Q: What is the target?

A: It is a bacterial thioesterase of the PaaI family, and the binder is a 113-residue nanobody.

Q: The target sequence is: MDKQALQAHFEQVLADAEPEFGKFFLARFYGLDIEYVGERCRVTLPIREHTLNPVGKLHGGVLATALDVSMGHLIHHVTGQGGSTVEMKIQYLRPADSGRIVCEACFLKQGRSLAFMESRATNEDGKLIAVATATWAMPKPQG

The starting nanobody is: EVQLVESGGGVVQPGGSLRLSCVASRIIFSLYMMAWYRQTPGNQRDWLATINAIGITDYADSVKGRFTVSRDNAKNTVYLQMNSLRPEDTALYYCRDVISNYWGQGTLVTVSS

Predicted structure:
Amino acid sequence: MDKQALQAHFEQVLADAEPEFGKFFLARFYGLDIEYVGERCRVTLPIREHTLNPVGKLHGGVLATALDVSMGHLIHHVTGQGGSTVEMKIQYLRPADSGRIVCEACFLKQGRSLAFMESRATNEDGKLIAVATATWAMPKPQG
Amino acid sequence: EVQLVESGGGVVQPGGSLRLSCVASRIIFSLYMMAWYRQTPGNQRDWLATINAIGITDYADSVKGRFTVSRDNAKNTVYLQMNSLRPEDTALYYCRDVISNYWGQGTLVTVSS
Repeated sequence: MDKQALQAHFEQVLADAEPEFGKFFLARFYGLDIEYVGERCRVTLPIREHTLNPVGKLHGGVLATALDVSMGHLIHHVTGQGGSTVEMKIQYLRPADSGRIVCEACFLKQGRSLAFMESRATNEDGKLIAVATATWAMPKPQG
Repeated sequence: EVQLVESGGGVVQPGGSLRLSCVASRIIFSLYMMAWYRQTPGNQRDWLATINAIGITDYADSVKGRFTVSRDNAKNTVYLQMNSLRPEDTALYYCRDVISNYWGQGTLVTVSS
């Protein structure tokens, strides 16, 4: 691990991060690129040395963060507000150790105050890395 | 369950304009993001535009600059203003409640060649 480069990255993130959608510390630190395509939110996660687990594969918790961020940012995109994760289940289907992972979120179904969502993570070859399903508490409409 | 009814379709000359409307009724849940799609026979529905709960819009490249989506929340209505119409815009146009995954029945737009 290049500790000097990681220190510089950490300091840049501290300088740039804001407590806002798209700009918060974890998004900056993991280098997440967040974009919206049609009805979906796409989060691109670059695999870097500080995102690896002890056996040299993308850390499941880092991938979970990207999946959760993709769903939460889709809710913000749709509502102008934030939702809350009630539960999330992840199936990890293929390891990854380099390149970029794309997490793409969509809605499955809305209930009265809940939304049911999915996010699918794929590598640069289009192979499915993980799938998350989740229940989210929706924000109250602004009155 | 929400009902979505599109209207305003018809026959128009190339270069012409149409304004489509989508009226939502039987709203049990809040309307958040609404979308417009179109479909030609034998093909999947193509996304055109979205508008979220606070009026932020997005467009497919094929219609950007020609189509404008808007909403009137007091009337539970979403509009699609279509300008500079081309024969390839001929299709059945649908509105959709994105979060609840409900669709309207569609309104036909024909741009005569």

Where do they meet?

A: The site includes the target's helical H77 to T79, strand residues F107 and Q110, and loop residues such as E39, R112, M138 and P141. Numbering is sequential along each chain, not by an antibody scheme. All structures and binding outcomes here are computed estimates, and none has been measured.

Q: The first design is A35->Y, at a CDR1 alanine that just grazes the target's E39. Would you expect it to loosen the binder's hold?

A: Yes, the predicted hold loosens, so the starting design remains the incumbent, the best so far. No reliable pose emerges, but tyrosine may be too bulky here.

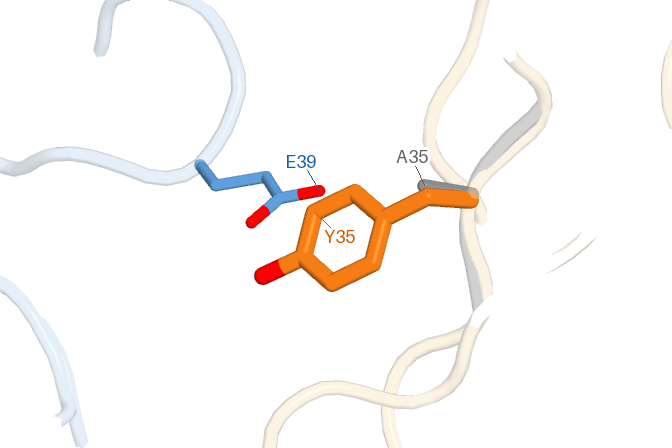
A35->Y is laid onto the earlier pose near target E39, with the old side chain gray, the new one orange and target residues blue. Only one of the repeated predictions is pictured each time, with dashes for its possible hydrogen bonds; the text counts only contacts that most of the models share.

Q: Next is F29->Q + T50->E + N101->L. In CDR1, F29 rests against target Q110, G111 and R112; CDR2's T50 brushes target G38 and E39, and CDR3's N101 brushes target L108. Is this deleterious to binding?

A: Yes, it is predicted to be deleterious and is dropped. The pose is uncertain and no single mutation can be blamed, though a glutamate near target E39 could be repelled.

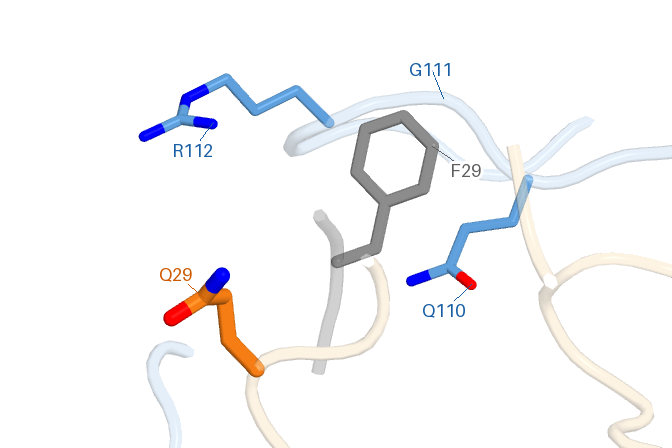
F29->Q is overlaid on the earlier pose beside target Q110, G111 and R112.

Q: S30 in CDR1 lies against target P141. Is complex formation favored or disfavored by S30->M?

A: Disfavored, by prediction, so serine stays. The variant cannot be placed with confidence; perhaps methionine is too long to fit beside the proline.

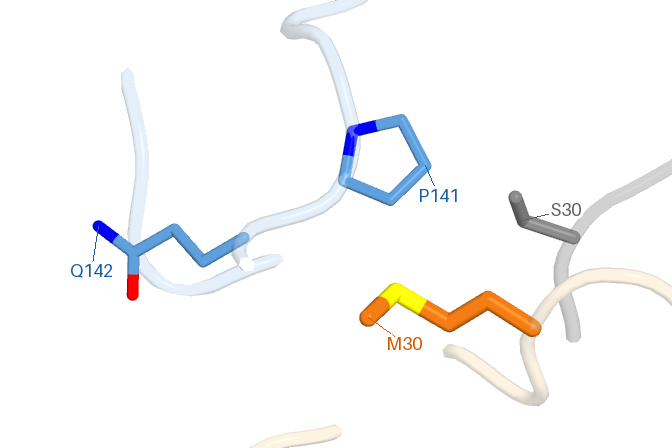
S30->M is shown with target P141 and Q142.

Q: Take F29->Y + L31->I + I54->N. F29 meets target Q110 to R112, CDR1's L31 has no steady partner, and CDR2's I54 touches target G80. Does this variant hold on as well as before?

A: No, it is expected to hold less well, and the incumbent stands. With three mutations and no dependable pose, the cause is unresolved.

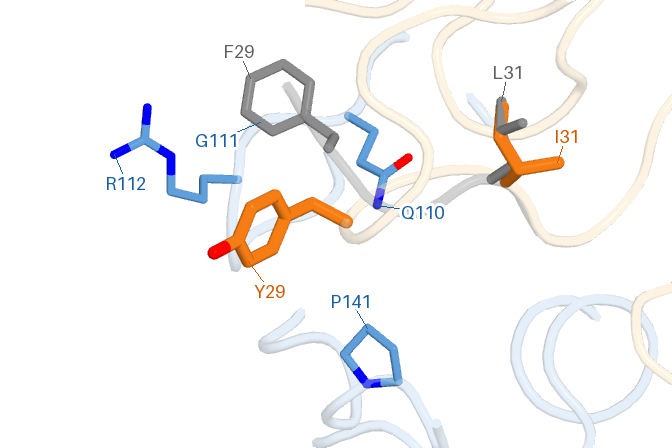
F29->Y + L31->I is shown with target Q110, G111, R112 and P141.

Q: In L31->Y + I99->V + N101->Q, L31 lacks a steady contact, CDR3's I99 sits on target F107 and Q110, and N101 skims target L108. Would it bind weaker than the incumbent, or stronger?

A: Stronger, the prediction says, and it becomes the incumbent. V99 keeps both partners and adds target V78, Q101 settles against target F107, and Y31 has no steady contact. Two contacts fade, binder F29 with target Q110 and binder W47 with target G38. CDR3 may seat better, but no mutation can be credited alone.

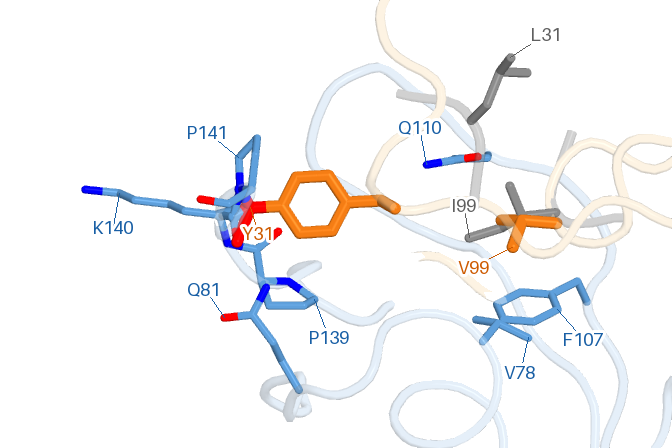
I99->V + L31->Y is shown with target residues including V78, F107, Q110 and P141.

Q: S100 in CDR3 only grazes target Q110. Would you expect S100->G to loosen the hold?

A: No, it tightens the modelled hold and is carried forward. G100 also just grazes Q110, so contacts do not explain the gain. Glycine may let the loop adopt a more suitable backbone shape.

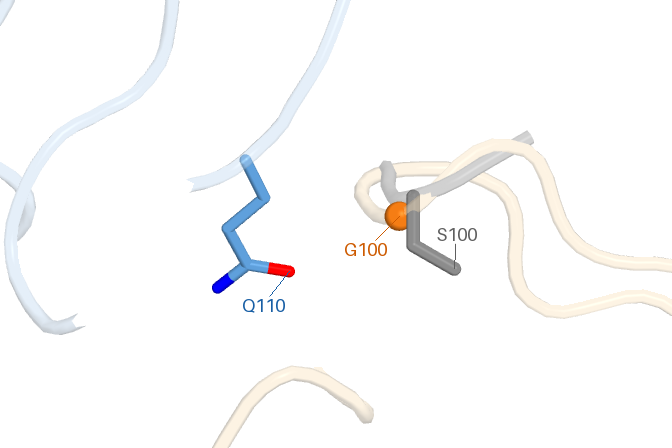
S100->G is shown beside target Q110.

Q: R96 in CDR3 forms a salt bridge with target E39. Is R96->Y deleterious to binding?

A: Yes, severely so in the prediction, and arginine stays. No trustworthy pose remains. Tyrosine cannot supply a positive charge, which suggests that the salt bridge is an anchor.

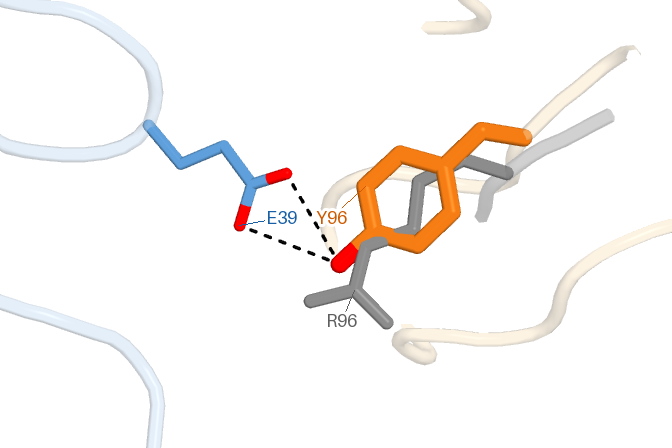
R96->Y is shown beside target E39.

Q: I56 in CDR2 has no steady target contact. Is complex formation favored or disfavored by I56->V?

A: Neither; predicted formation is about the same, and the incumbent keeps I56. Valine finds no partner either, which probably explains the indifference.

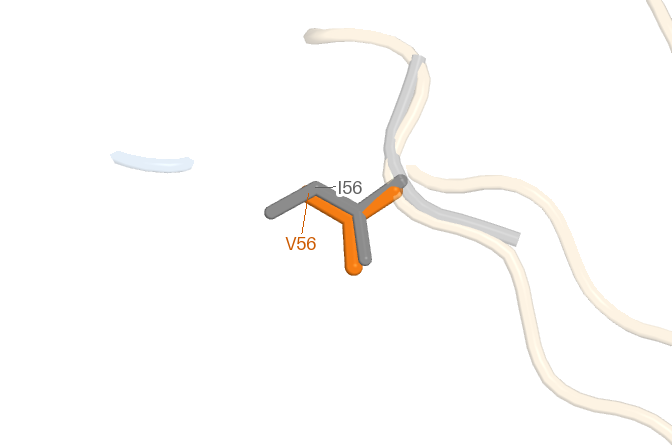
I56->V is shown with no target residue near enough to draw.

Q: I28 in CDR1 lightly touches target R112. Does the I28->D variant still hold on as well?

A: No, its computed hold is far poorer, and it is discarded. D28 makes no steady contact, despite the opposite charge nearby. Losing so faint a touch hardly explains the size of the drop.

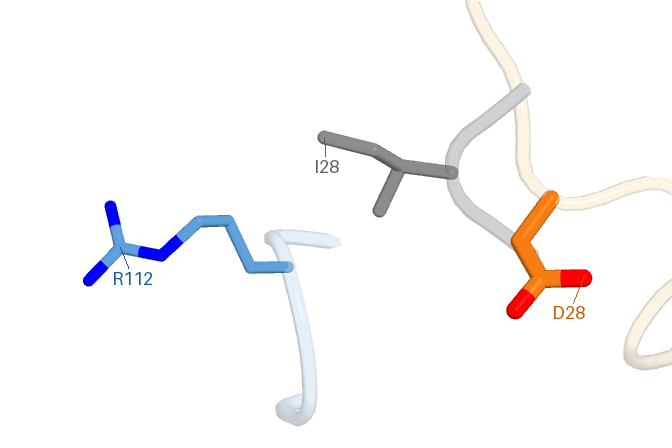
I28->D is shown near target R112.

Q: I54 in CDR2 rests on target G80. Would the I54->V variant bind weaker or stronger?

A: Probably neither; the predictions are roughly equal, so I54 stays. Valine still reaches G80, suggesting that isoleucine's extra carbon adds little.

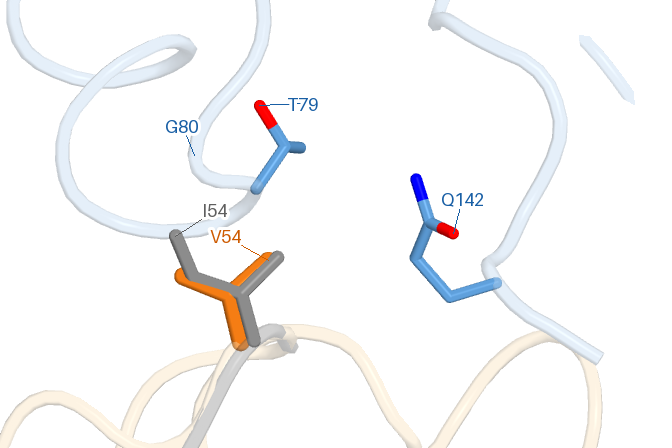
I54->V is shown with target T79, G80 and Q142.

Q: Back at I28, with its faint touch on target R112, would you expect I28->N to loosen the hold?

A: No, the predicted hold tightens, giving a new incumbent. N28 touches R112 just as faintly, so the contacts offer no explanation. Asparagine is close to aspartate in size, which hints that this position welcomes a neutral polar group but not a negative charge.

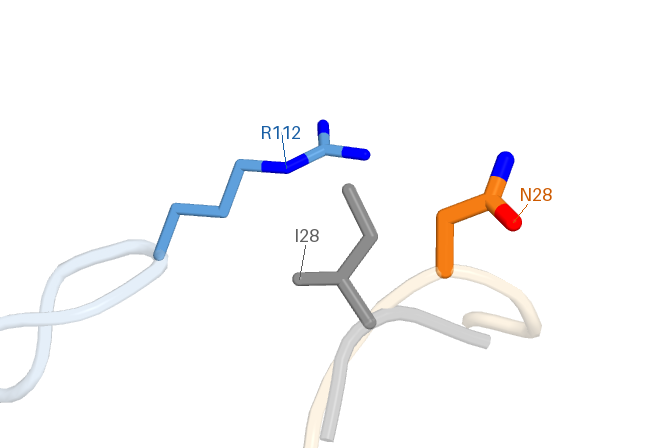
I28->N is shown near target R112.

Q: Now consider N28->D + F29->Y + G100->S. In this incumbent, N28 grazes target R112, F29 lies against target Q110, and the G100 backbone hydrogen-bonds to that same glutamine. Is the combination deleterious?

A: Yes, it is predicted to be highly deleterious and is set aside. There is no reliable pose. Aspartate at 28 and serine at 100 each fare worse in single comparisons, so both may contribute; the part played by tyrosine is unknown.

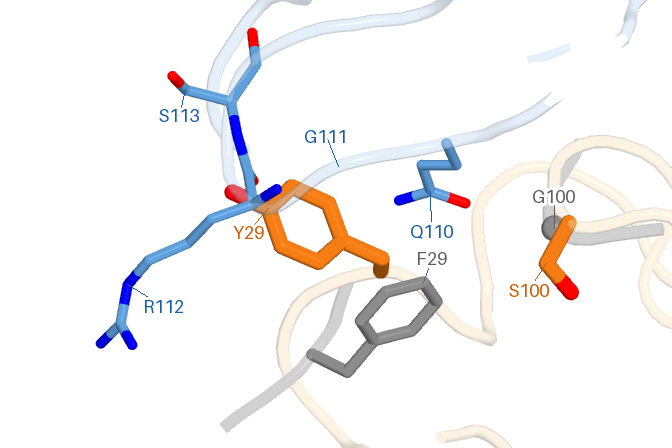
F29->Y + G100->S is laid onto the earlier pose beside target Q110 to S113.

Q: V99 nestles against target V78, F107 and Q110. Is complex formation favored or disfavored by V99->W?

A: Strongly disfavored in the prediction, so valine stays. No convincing pose appears. A space that accommodates valine or isoleucine is probably too tight for tryptophan's double ring.

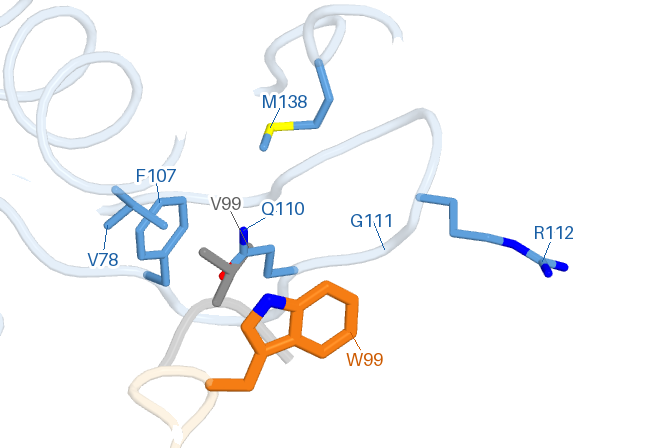
V99->W is shown with target residues including V78, F107, Q110 and M138.

Q: Next is Y32->S + N52->Y + V99->L. CDR1's Y32 contacts target V78, T79, Q110, M138 and P141 and hydrogen-bonds to the P139 backbone. CDR2's N52 hydrogen-bonds to the target's H77 backbone and touches V78, while V99 meets target V78, F107 and Q110. Does this variant hold on as well?

A: No, it is expected to hold far less well and is not kept. Its pose is uncertain. The mutations disturb three contacts around target V78 and may remove two hydrogen bonds, but their effects cannot be separated.

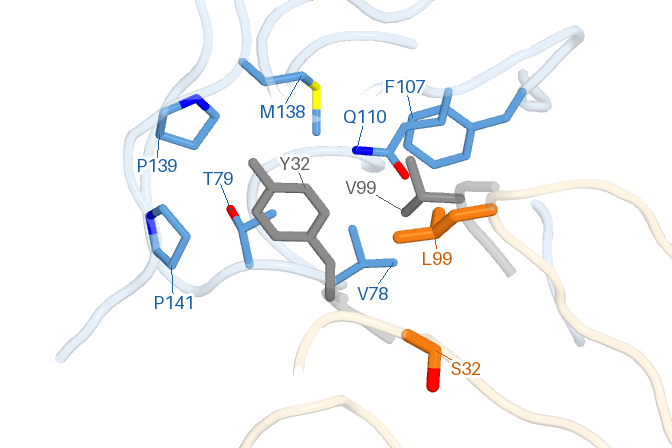
V99->L + Y32->S is shown with target residues including V78, F107, M138 and P139.

Q: F29 leans on target Q110. Would the F29->H variant bind weaker than the incumbent, or stronger?

A: Stronger, by prediction, and it takes over as incumbent. H29 still leans on Q110 and now hydrogen-bonds to it too. Histidine likely suits the glutamine because it offers both a flat ring and polar nitrogens.

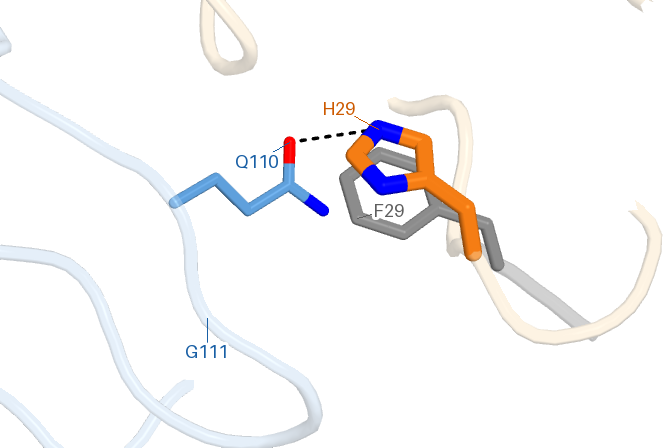
F29->H is shown with target Q110 and G111.

Q: Y32 spans target V78, T79, Q110, M138 and P141, with its hydrogen bond to the P139 backbone. Would you expect Y32->V to loosen the hold?

A: Yes, the modelled hold loosens greatly, so tyrosine stays. V32 scarcely reaches target V78. Binder H29 loses its packing and hydrogen bond with target Q110, and binder S30 loses its backbone hydrogen bond there, although framework Y37 gains packing against target E39. The large ring seems both to fill this patch and to position CDR1.

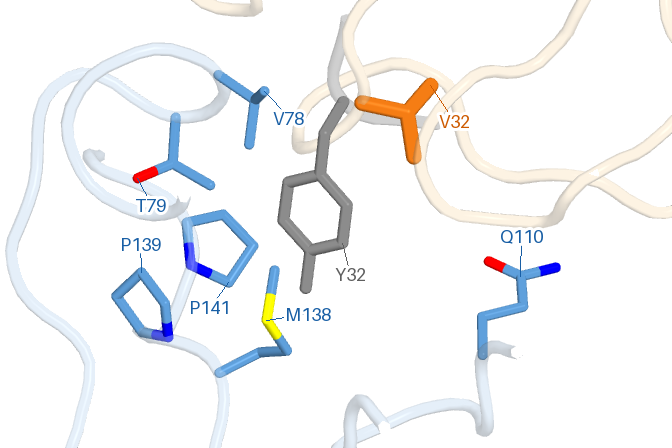
Y32->V is shown with target V78, T79, Q110, M138, P139 and P141.

Q: Starting from that same tyrosine and its contacts, is Y32->W deleterious to binding?

A: No, it is predicted to be about neutral, and the incumbent is unchanged. W32 covers target V78, T79, M138, P139 and P141, without the hydrogen bond or the Q110 contact. Broad aromatic packing may therefore matter more than the hydroxyl.

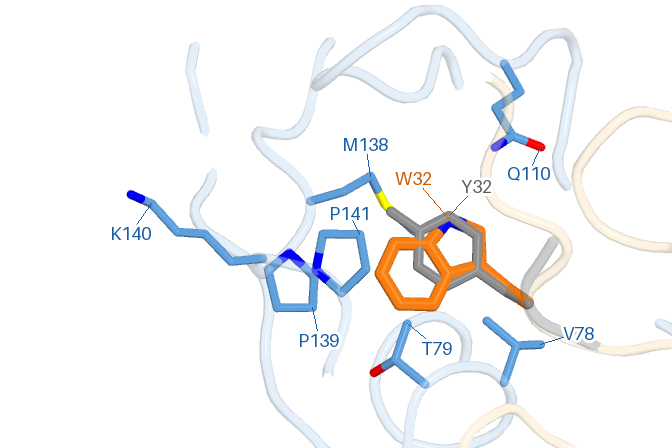
Y32->W is shown with target residues including V78, T79, M138, P139 and P141.

Q: Which design is best overall?

A: The one carrying I28->N + F29->H + L31->Y + I99->V + S100->G + N101->Q. It is predicted to bind far better than the start, and its interface is modelled with confidence.

Its sequence is: EVQLVESGGGVVQPGGSLRLSCVASRINHSYYMMAWYRQTPGNQRDWLATINAIGITDYADSVKGRFTVSRDNAKNTVYLQMNSLRPEDTALYYCRDVVGQYWGQGTLVTVSS

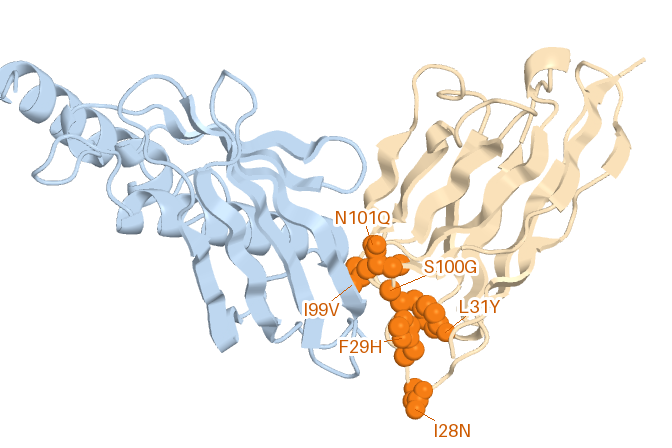
The final complex has the target in pale blue and the binder in pale orange, with side chains that differ from the start as orange spheres.

Q: What does this target want from a binder?

A: The predictions favor a large aromatic at binder position 32, spanning target V78 and M138, and arginine at 96 to pair with target E39. They also favor a compact hydrophobic residue at 99 against target V78 and F107, and histidine at 29 to hydrogen-bond with target Q110. That glutamine also bonds to the backbones of binder S30 and G100, where small residues fare best. Binder N52 and A53 hydrogen-bond to the target helix backbone, though neither is tested alone.

Asparagine is favored at binder position 28, and valine serves about as well as isoleucine at 54 and 56. The predictions argue against aspartate at 28, a small side chain at 32, tyrosine in place of R96, and added bulk at 30, 35 or 99.